# Side-chain swaps in an antibody Fv against small nuclear ribonucleoprotein F

Target, small nuclear ribonucleoprotein F: EDPRNLPLNPKPFLNGLTGKPVMVKLKWGMEYKGYLVSVDGYMNMQLANTEEYIDGALSGHLGEVLIRCNNVLYIRGVEEEEEDGEMRE

Starting antibody Fv: VH: QVQLVESGAEVKKPGSSVKVSCKASGGSLRNSGVSWVRQAPGRGLEWMGRFLPFISRPNYAQNFPGRVTITADKSTSTVYMELRSLTSDDTAVYYCARQKGGLYMDVWGQGTMVTVSS VL: AIRMTQSPSTLSASVGDRVTITCRASQTIVDDLAWYQQKPGKAPKLLIYDATSLQSGVPSRFSGSGSGTEFTLTISSLQPDDFATYYCQQYIFSSPWTFGQGTRLEIK

In silico complex, binder last:
Amino acid sequence: EDPRNLPLNPKPFLNGLTGKPVMVKLKWGMEYKGYLVSVDGYMNMQLANTEEYIDGALSGHLGEVLIRCNNVLYIRGVEEEEEDGEMRE
Amino acid sequence: QVQLVESGAEVKKPGSSVKVSCKASGGSLRNSGVSWVRQAPGRGLEWMGRFLPFISRPNYAQNFPGRVTITADKSTSTVYMELRSLTSDDTAVYYCARQKGGLYMDVWGQGTMVTVSS
Amino acid sequence: AIRMTQSPSTLSASVGDRVTITCRASQTIVDDLAWYQQKPGKAPKLLIYDATSLQSGVPSRFSGSGSGTEFTLTISSLQPDDFATYYCQQYIFSSPWTFGQGTRLEIK
């Protein structure tokens, strides 16, 4: 059968973000910045070195965090070196 | 495209240690994990552990208690695996493998034969 | 640890045959399963990741299926280059990673 008929799957995009810093925004407004370590087949995400942001302000350092996919509004990659440089401006 | 090149074959005596290197060429390991997997002659694959350079974190299989250390040198894109207190049961080919982040192993080194005999 | 059990241990087949190899996990691994091919004297090569996704550069005659605890690797029309040993491997991050014991595919 032809793989082109499979439904769209965000897993390849998430796999590509593993090993990289990401920002995850939850439906409730909190944001988590950390390294995406792994993603399971339910799209739950393991983060490491995780910082919590509330209203754009750092509110804590959480270390390892498992984020359930049903709470996620969006996820994006961040360039740690470039993001640091941009913030210094 | 990344290639992994391992250090050369080693012959060791029981009780000694071996340290195998794994160097990336054609790319960086900065966003990748690296696993070590061994294979005794005629046997299957056995996962030994990994190092995740992006968070500086090792994890080890439980069947090598206290005998394995995996480290990385980010500046040279090289990962090392040291196995201590060798016995003849440690005779095997030792592979390094790049992981996509904390996931599956998509690039493998050529393997390093380690022979432990008196 | 999560035990991975492959069957059969050895399989004899002819060029052109359809071949299936199964892999069972002792607990659910969802779809965190990879299949590797290994030829004598060579390193393993990734074929399938996430249970069903074909790695770039791998011929389309290879396919994977399954989820949870039962998985299969299928070669739709066996070619001479496919005689090798095949391993499944689970990569649940929170558990030590484990391989199946391998399936050796031989020329009949």

The site centered on the target's strand residues Tyr35 to Asp40 and the loop at Gly41 and Tyr42. It was flanked by Lys11 and Asn15 in a helix, by Thr18 to Lys20, and by Ala48, Asn49 and Glu64. Numbering runs sequentially along each chain and follows no antibody scheme.

All structures and effects reported here came from computational prediction, and none was measured. Each candidate was built on the incumbent, the best design up to that point, and compared with it.

## Heavy-chain arginine 57 to lysine and tyrosine 104 to glycine; light-chain tyrosine 49 to asparagine and phenylalanine 93 to methionine

Arg57 formed a salt bridge with target Glu64, Phe93 lay against target Val37 and Ser38, and both tyrosines grazed target Asn15. The candidate was predicted to be strongly deleterious. It could not be placed reliably on the target, possibly because three aromatic rings were removed at once.

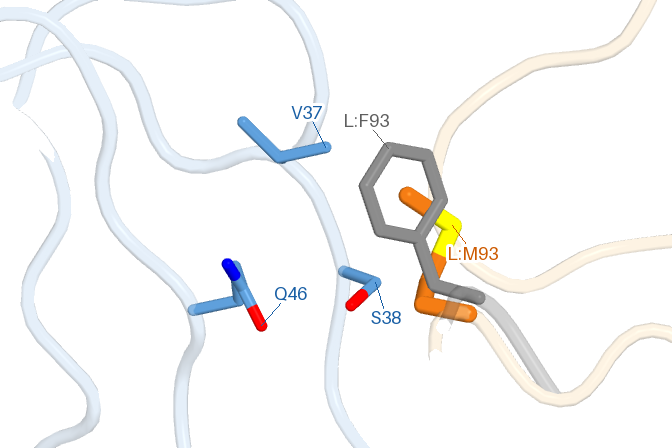
Light-chain phenylalanine 93 to methionine, overlaid on the earlier pose, with the old side chain gray, the new one orange and target Val37, Ser38 and Gln46 blue. The close-ups each come from a single predicted structure, whose polar contacts are dashed; only those that persist from model to model count as bonds in the text.

## Heavy-chain asparagine 31 to tyrosine and arginine 57 to glycine; light-chain aspartate 31 to threonine and phenylalanine 93 to arginine

Asn31 hydrogen-bonded to the target's Gly19 backbone and touched Lys20, while Asp31 skirted target Asp40 and Gly41. Arg57 and Phe93 met target Glu64 and Val37, respectively. Together the swaps were computed to be highly unfavorable. No dependable pose emerged, leaving the cause unresolved.

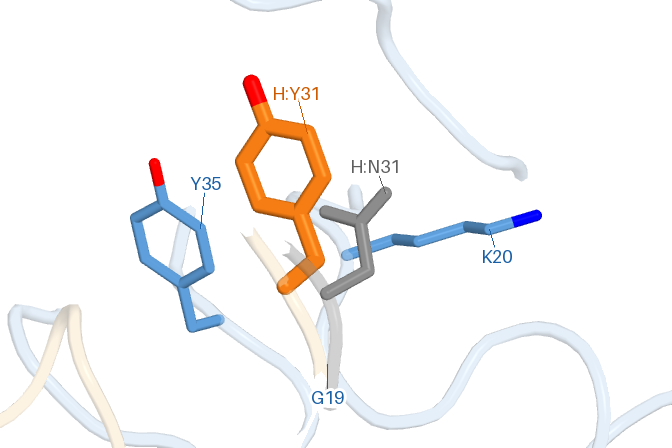
Heavy-chain asparagine 31 to tyrosine, overlaid on the earlier pose near target Gly19, Lys20 and Tyr35.

## Heavy-chain arginine 57 to lysine, lysine 100 to tyrosine and glycine 101 to asparagine; light-chain tyrosine 49 to arginine

In CDR-H3, Lys100 rested on target Asn15 and bonded through its backbone to Thr18, while Gly101 lay close to target Thr18, Gly19 and Val37. Arg57 paired with target Glu64, and Tyr49 brushed Asn15. A strongly deleterious effect was predicted. The binding mode was uncertain, and bulkier side chains may have crowded the loop.

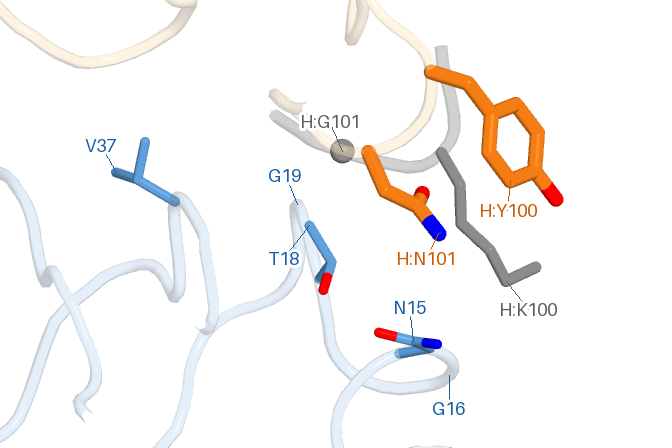
Heavy-chain glycine 101 to asparagine and lysine 100 to tyrosine, near target Asn15, Thr18, Gly19 and Val37.

## Heavy-chain leucine 103 to phenylalanine and tyrosine 104 to phenylalanine; light-chain aspartate 31 to lysine and phenylalanine 93 to tryptophan

Leu103 contacted target Asn15, Thr18 and Ser38, and Phe93 covered target Val37 and Ser38. Tyr104 and Asp31 made only marginal contact. This set was computed to be very unfavorable and gave no trustworthy pose. Larger rings may have fitted poorly against the strand.

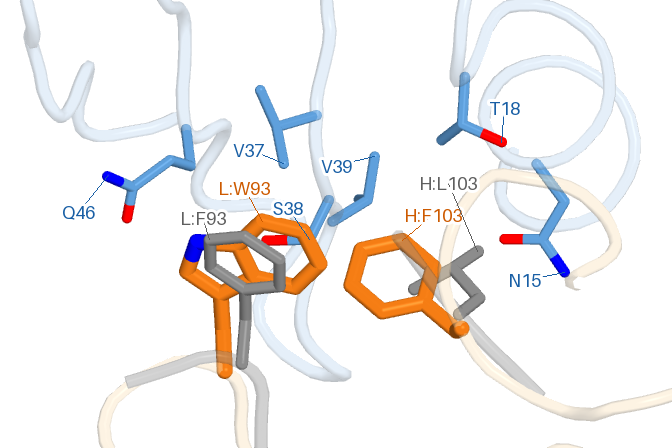
Light-chain phenylalanine 93 to tryptophan and heavy-chain leucine 103 to phenylalanine, overlaid on the earlier pose near target Asn15, Val37 and Ser38.

## Heavy-chain proline 53 to leucine, lysine 100 to asparagine and leucine 103 to glutamine

Pro53 had no stable target contact, whereas Lys100 and Leu103 both touched target Asn15 and Thr18. The combination was predicted to be beneficial and became the incumbent.

Asn100 hydrogen-bonded to target Thr18. Gln103 bonded to target Asn15 and the Val39 backbone while resting on Ser38, and Leu53 made no steady contact. Light-chain Asp31 also gained a salt bridge with target Lys11. Amides, which both donate and accept hydrogen bonds, plausibly suited this polar patch, although no swap was tested alone.

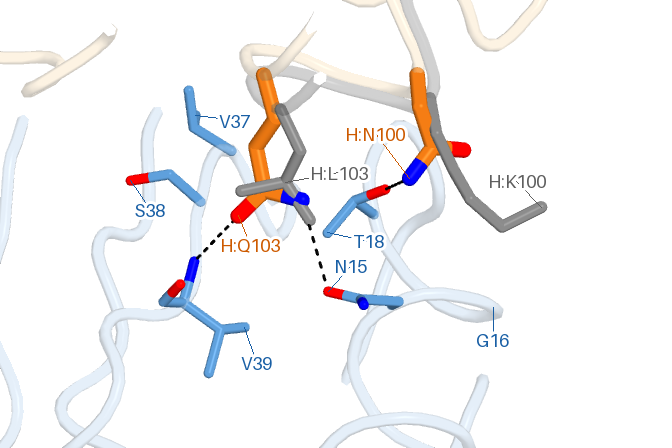
Heavy-chain leucine 103 to glutamine and lysine 100 to asparagine, near target Asn15, Thr18, Ser38 and Val39.

## Heavy-chain isoleucine 55 to lysine; light-chain valine 30 to isoleucine, tyrosine 49 to phenylalanine and phenylalanine 93 to tyrosine

Ile55 lay on target Tyr35 and Ala48, Val30 on target Gly41 and Tyr42, and Phe93 on target Val37 and Gln46. Tyr49 grazed target Asn15. The result was computed to be highly unfavorable.

Lys55 left Tyr35 and paired with target Glu64, which heavy-chain Arg57 lost. The light-chain residues kept their contacts, and Ile30 added target Asp40. Giving up hydrophobic packing for a merely relocated salt bridge may have contributed.

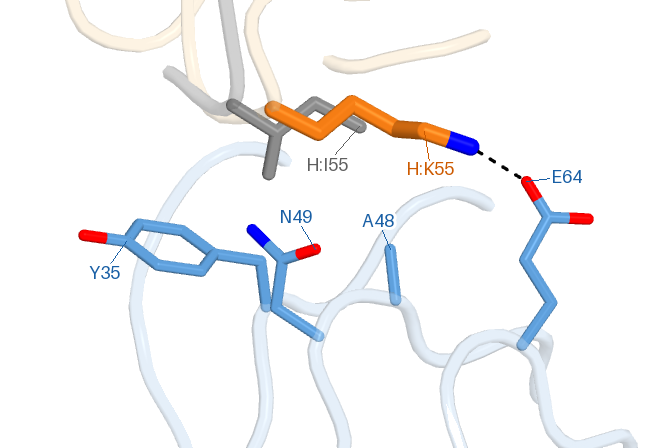
Heavy-chain isoleucine 55 to lysine, near target Tyr35, Ala48 and Glu64.

## Heavy-chain asparagine 31 to serine; light-chain aspartate 31 to asparagine and phenylalanine 93 to arginine

Heavy-chain Asn31 engaged target Gly19, Lys20 and Glu80. Asp31 bonded to target Lys11 and the Gly41 backbone, and Phe93 covered target Val37 and Gln46. The swaps were predicted to be deleterious.

Ser31 kept only Gly19, and both new light-chain residues made glancing contact. Heavy-chain Arg30, Asn100 and Gly102 lost their bonds to target Glu80, Thr18 and Val37, respectively, suggesting a general loosening.

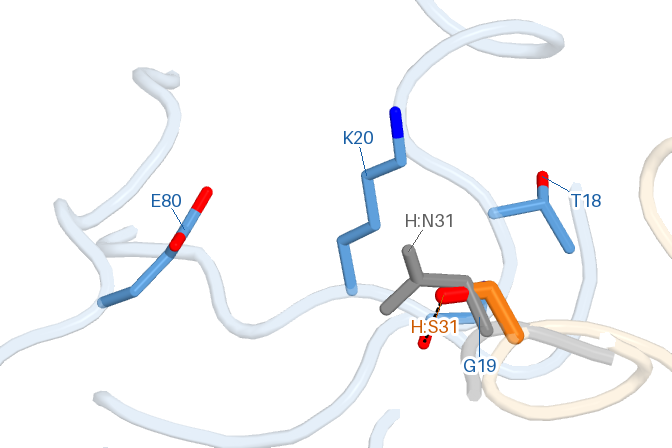
Heavy-chain asparagine 31 to serine, near target Gly19, Lys20 and Glu80.

## Heavy-chain isoleucine 55 to glutamine and arginine 57 to histidine; light-chain aspartate 31 to glutamine and phenylalanine 93 to alanine

Ile55 and Phe93 supplied nonpolar contact with target Tyr35 and Val37, while Arg57 and Asp31 paired with target Glu64 and Lys11. Replacing them was computed to be very unfavorable. The complex was poorly defined, perhaps because packing and charge pairing were removed together.

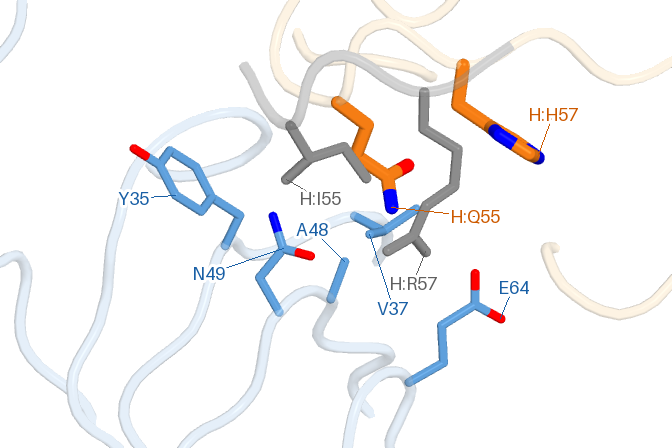
Heavy-chain isoleucine 55 to glutamine and arginine 57 to histidine, near target Tyr35, Ala48 and Glu64.

## Heavy-chain arginine 30 to proline; light-chain aspartate 50 to tyrosine and phenylalanine 93 to leucine

Arg30 paired with target Glu80, Asp50 bonded to target Lys11 and Asn15, and Phe93 touched target Val37 and Gln46. The prediction was strongly deleterious, with no reliable pose. Losing the carboxylate facing the target's helix was one possible cause.

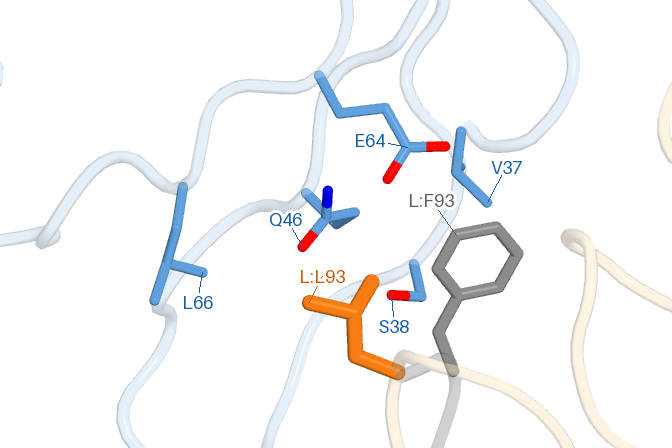
Light-chain phenylalanine 93 to leucine, overlaid on the earlier pose near target Val37, Ser38 and Gln46.

## Heavy-chain glutamine 103 to tyrosine

Gln103 linked target Asn15 to the Val39 backbone and touched Ser38. This single swap was computed to be highly unfavorable.

Tyr103 kept both hydrogen bonds and added packing on target Thr18 and Val39, but heavy-chain Asn100 lost its bond to Thr18. The ring may have disturbed the neighboring polar contact, so touching more of the target brought no advantage.

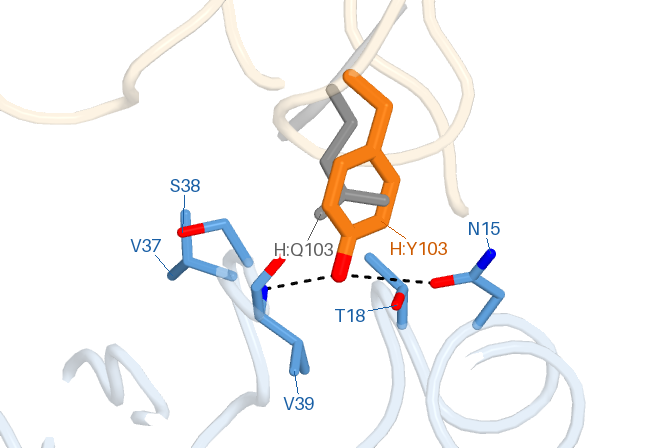
Heavy-chain glutamine 103 to tyrosine, near target Asn15, Thr18, Ser38 and Val39.

## Light-chain valine 30 to phenylalanine, phenylalanine 93 to histidine and proline 96 to glutamate

Val30 sat on target Gly41 and Tyr42, Phe93 met target Val37 and Gln46, and Pro96 had no stable contact. The candidate was predicted to be strongly deleterious.

Phe30 touched only Tyr42, His93 added target Ser38, and Glu96 found no partner. Heavy-chain Asn100 again lost its bond to target Thr18. A poorer fit at Gly41 or an altered CDR-L3 shape could have contributed.

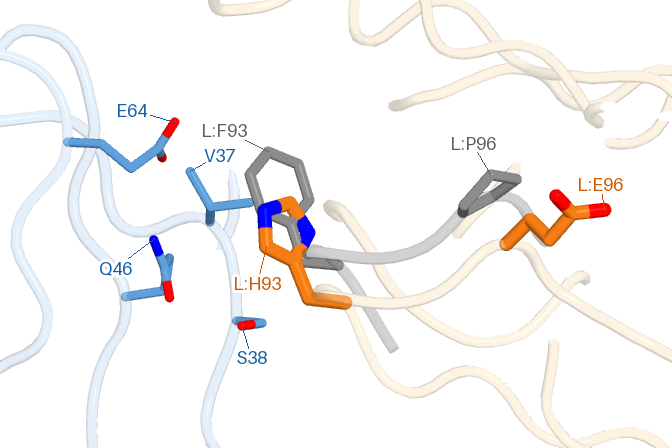
Light-chain phenylalanine 93 to histidine and proline 96 to glutamate, near target Val37, Ser38 and Gln46.

## Heavy-chain arginine 57 to histidine and glycine 102 to arginine; light-chain aspartate 31 to asparagine and phenylalanine 93 to isoleucine

Gly102 formed a backbone-to-backbone hydrogen bond with target Val37, which Phe93 also touched. Arg57 and Asp31 held salt bridges to target Glu64 and Lys11. A very unfavorable effect was computed, and placement was uncertain. Arginine may have been too large where the two backbones met.

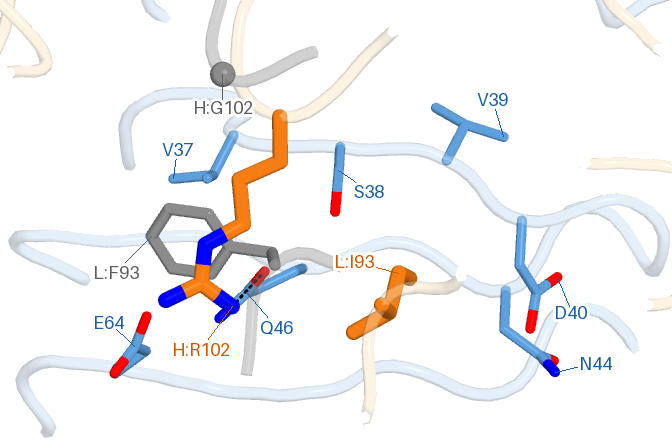
Light-chain phenylalanine 93 to isoleucine and heavy-chain glycine 102 to arginine, near target Val37, Ser38 and Gln46.

## Heavy-chain arginine 57 to asparagine

Arg57 formed the salt bridge with target Glu64. The swap was predicted to be neutral and was not retained. Asn57 made no steady contact, implying that the bridge was dispensable and that its loss alone was unlikely to explain earlier setbacks.

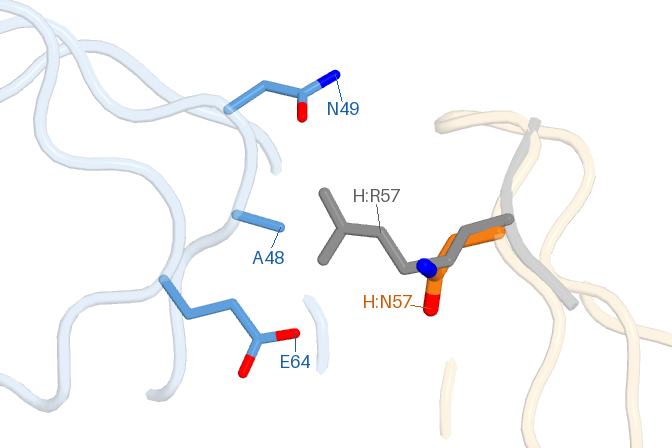
Heavy-chain arginine 57 to asparagine, near target Ala48, Asn49 and Glu64.

## Light-chain aspartate 32 to serine

Asp32 lay at the margin of target Val39 and Asp40. Its replacement was computed to be favorable, making this candidate the incumbent.

Ser32 had no stable contact. Light-chain Phe93 traded target Val37 for Leu66, and light-chain Asp31 lost its bridge to target Lys11. The gain may have reflected relief of repulsion between Asp32 and the target's Asp40.

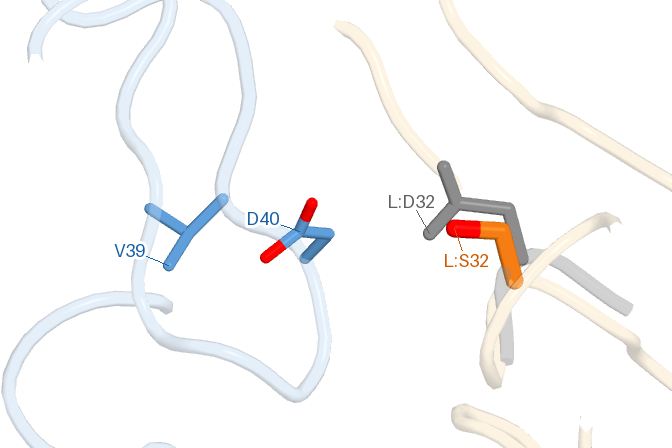
Light-chain aspartate 32 to serine, near target Val39 and Asp40.

## Heavy-chain serine 28 to threonine

Ser28, in CDR-H1, had no steady target contact. The predicted effect was neutral, and the incumbent stood. Thr28 likewise found no partner, consistent with a peripheral position, although light-chain Phe93 regained target Val37 and left Ser38 and Leu66.

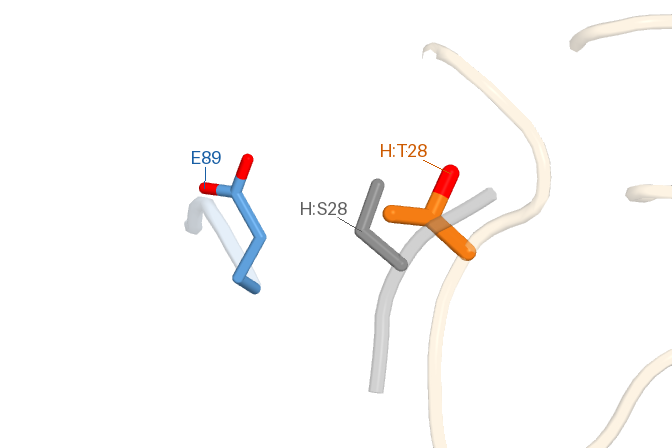
Heavy-chain serine 28 to threonine, shown with target Glu89.

## Heavy-chain serine 28 to threonine and serine 56 to aspartate; light-chain valine 30 to isoleucine and aspartate 31 to serine

Neither serine contacted the target steadily. Val30 lay on target Asp40, Gly41 and Tyr42, and Asp31 bonded to the Gly41 backbone. This combination was predicted to be beneficial, and all four swaps were carried forward.

Ile30 kept the same partners, Ser31 only grazed Gly41, and Thr28 and Asp56 made no stable contact. Light-chain Phe93 gained target Asp40, while heavy-chain Arg30 lost target Glu80. Less negative charge near Asp40 or fuller packing by isoleucine may have helped, but neither was isolated.

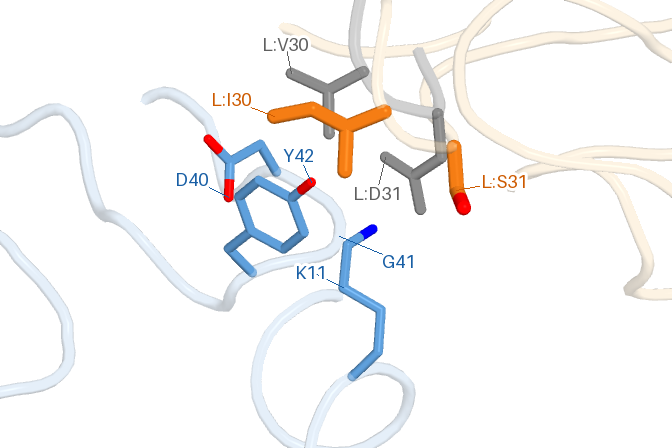
Light-chain valine 30 to isoleucine and aspartate 31 to serine, near target Lys11, Asp40, Gly41 and Tyr42.

## Heavy-chain glycine 26 to lysine, leucine 29 to valine, arginine 57 to leucine and glycine 101 to alanine

Gly26 and Leu29 lacked steady contacts, Arg57 bonded to target Asn49 and Glu64, and Gly101 skirted target Thr18, Gly19 and Val37. The set was computed to be highly unfavorable.

The pose shifted, with Ala101 against target Asn15 and Thr18 and Leu57 only brushing Glu64. Lys26 and Val29 found no partners. Heavy-chain Asn100 lost both bonds to Thr18, and heavy-chain Asn31 left target Lys20. The added methyl at 101 may have displaced CDR-H3.

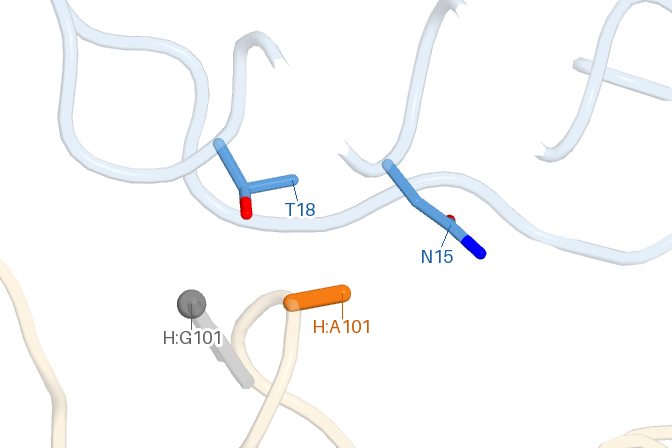
Heavy-chain glycine 101 to alanine near target Asn15 and Thr18, with the old binder overlaid on the new pose.

## Heavy-chain leucine 52 to serine

Leu52 made only slight contact with target Val37. The swap was predicted to be strongly deleterious and left no dependable pose. So small a contact did not explain the effect; leucine may instead have supported the shape of CDR-H2.

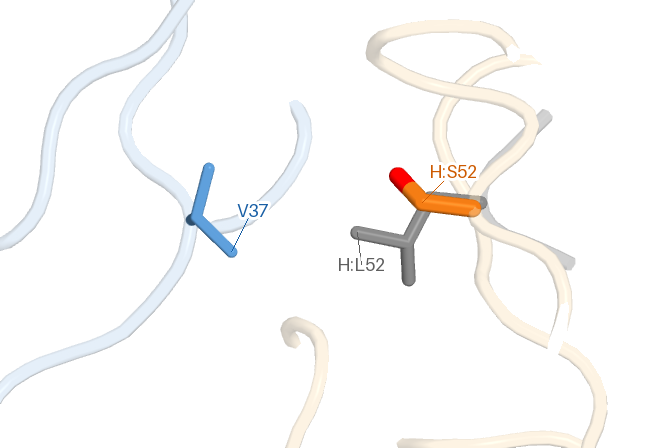
Heavy-chain leucine 52 to serine, overlaid on the earlier pose near target Val37.

## The final design

The best design was the last incumbent, computed to be far more favorable than the start and to have a confidently modelled interface. It carried new heavy-chain residues Thr28, Leu53, Asp56, Asn100 and Gln103, and new light-chain residues Ile30, Ser31 and Ser32.

Final sequence: VH: QVQLVESGAEVKKPGSSVKVSCKASGGTLRNSGVSWVRQAPGRGLEWMGRFLLFIDRPNYAQNFPGRVTITADKSTSTVYMELRSLTSDDTAVYYCARQNGGQYMDVWGQGTMVTVSS VL: AIRMTQSPSTLSASVGDRVTITCRASQTIISSLAWYQQKPGKAPKLLIYDATSLQSGVPSRFSGSGSGTEFTLTISSLQPDDFATYYCQQYIFSSPWTFGQGTRLEIK

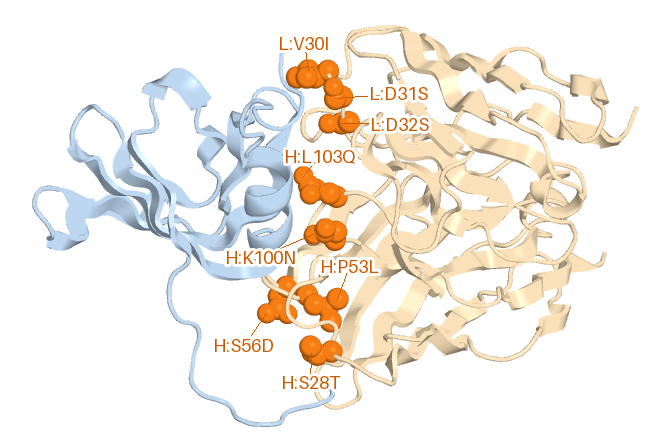
The whole final complex, with the target pale blue, the binder pale orange and side chains that differ from the start as orange spheres.

## What the target wants from a binder

The predictions favored a compact, polar CDR-H3. Heavy-chain Asn100 and Gln103 bonded to target Thr18, Asn15 and the Val39 backbone, while glycines at 101 and 102 stayed close to the strand and Gly102 bonded to Val37. Heavy-chain Asn31 added bonds to target Gly19 and Glu80, and light-chain Asp50 supplied a carboxylate for target Lys11 and Asn15.

Hydrophobic side chains were favored around this center: heavy-chain Phe54 and Ile55 over target Tyr35, light-chain Ile30 on target Gly41 and Tyr42, and light-chain Phe93 across target Ser38, Asp40, Asn44, Gln46 and Leu66. Every candidate replacing Phe93 was computed to be unfavorable, though each carried other swaps.

The single swaps argued against tyrosine at heavy-chain 103, serine in place of heavy-chain Leu52, and aspartate at light-chain 32 beside the target's Asp40. The salt bridge from heavy-chain Arg57 to target Glu64 was predicted to be optional.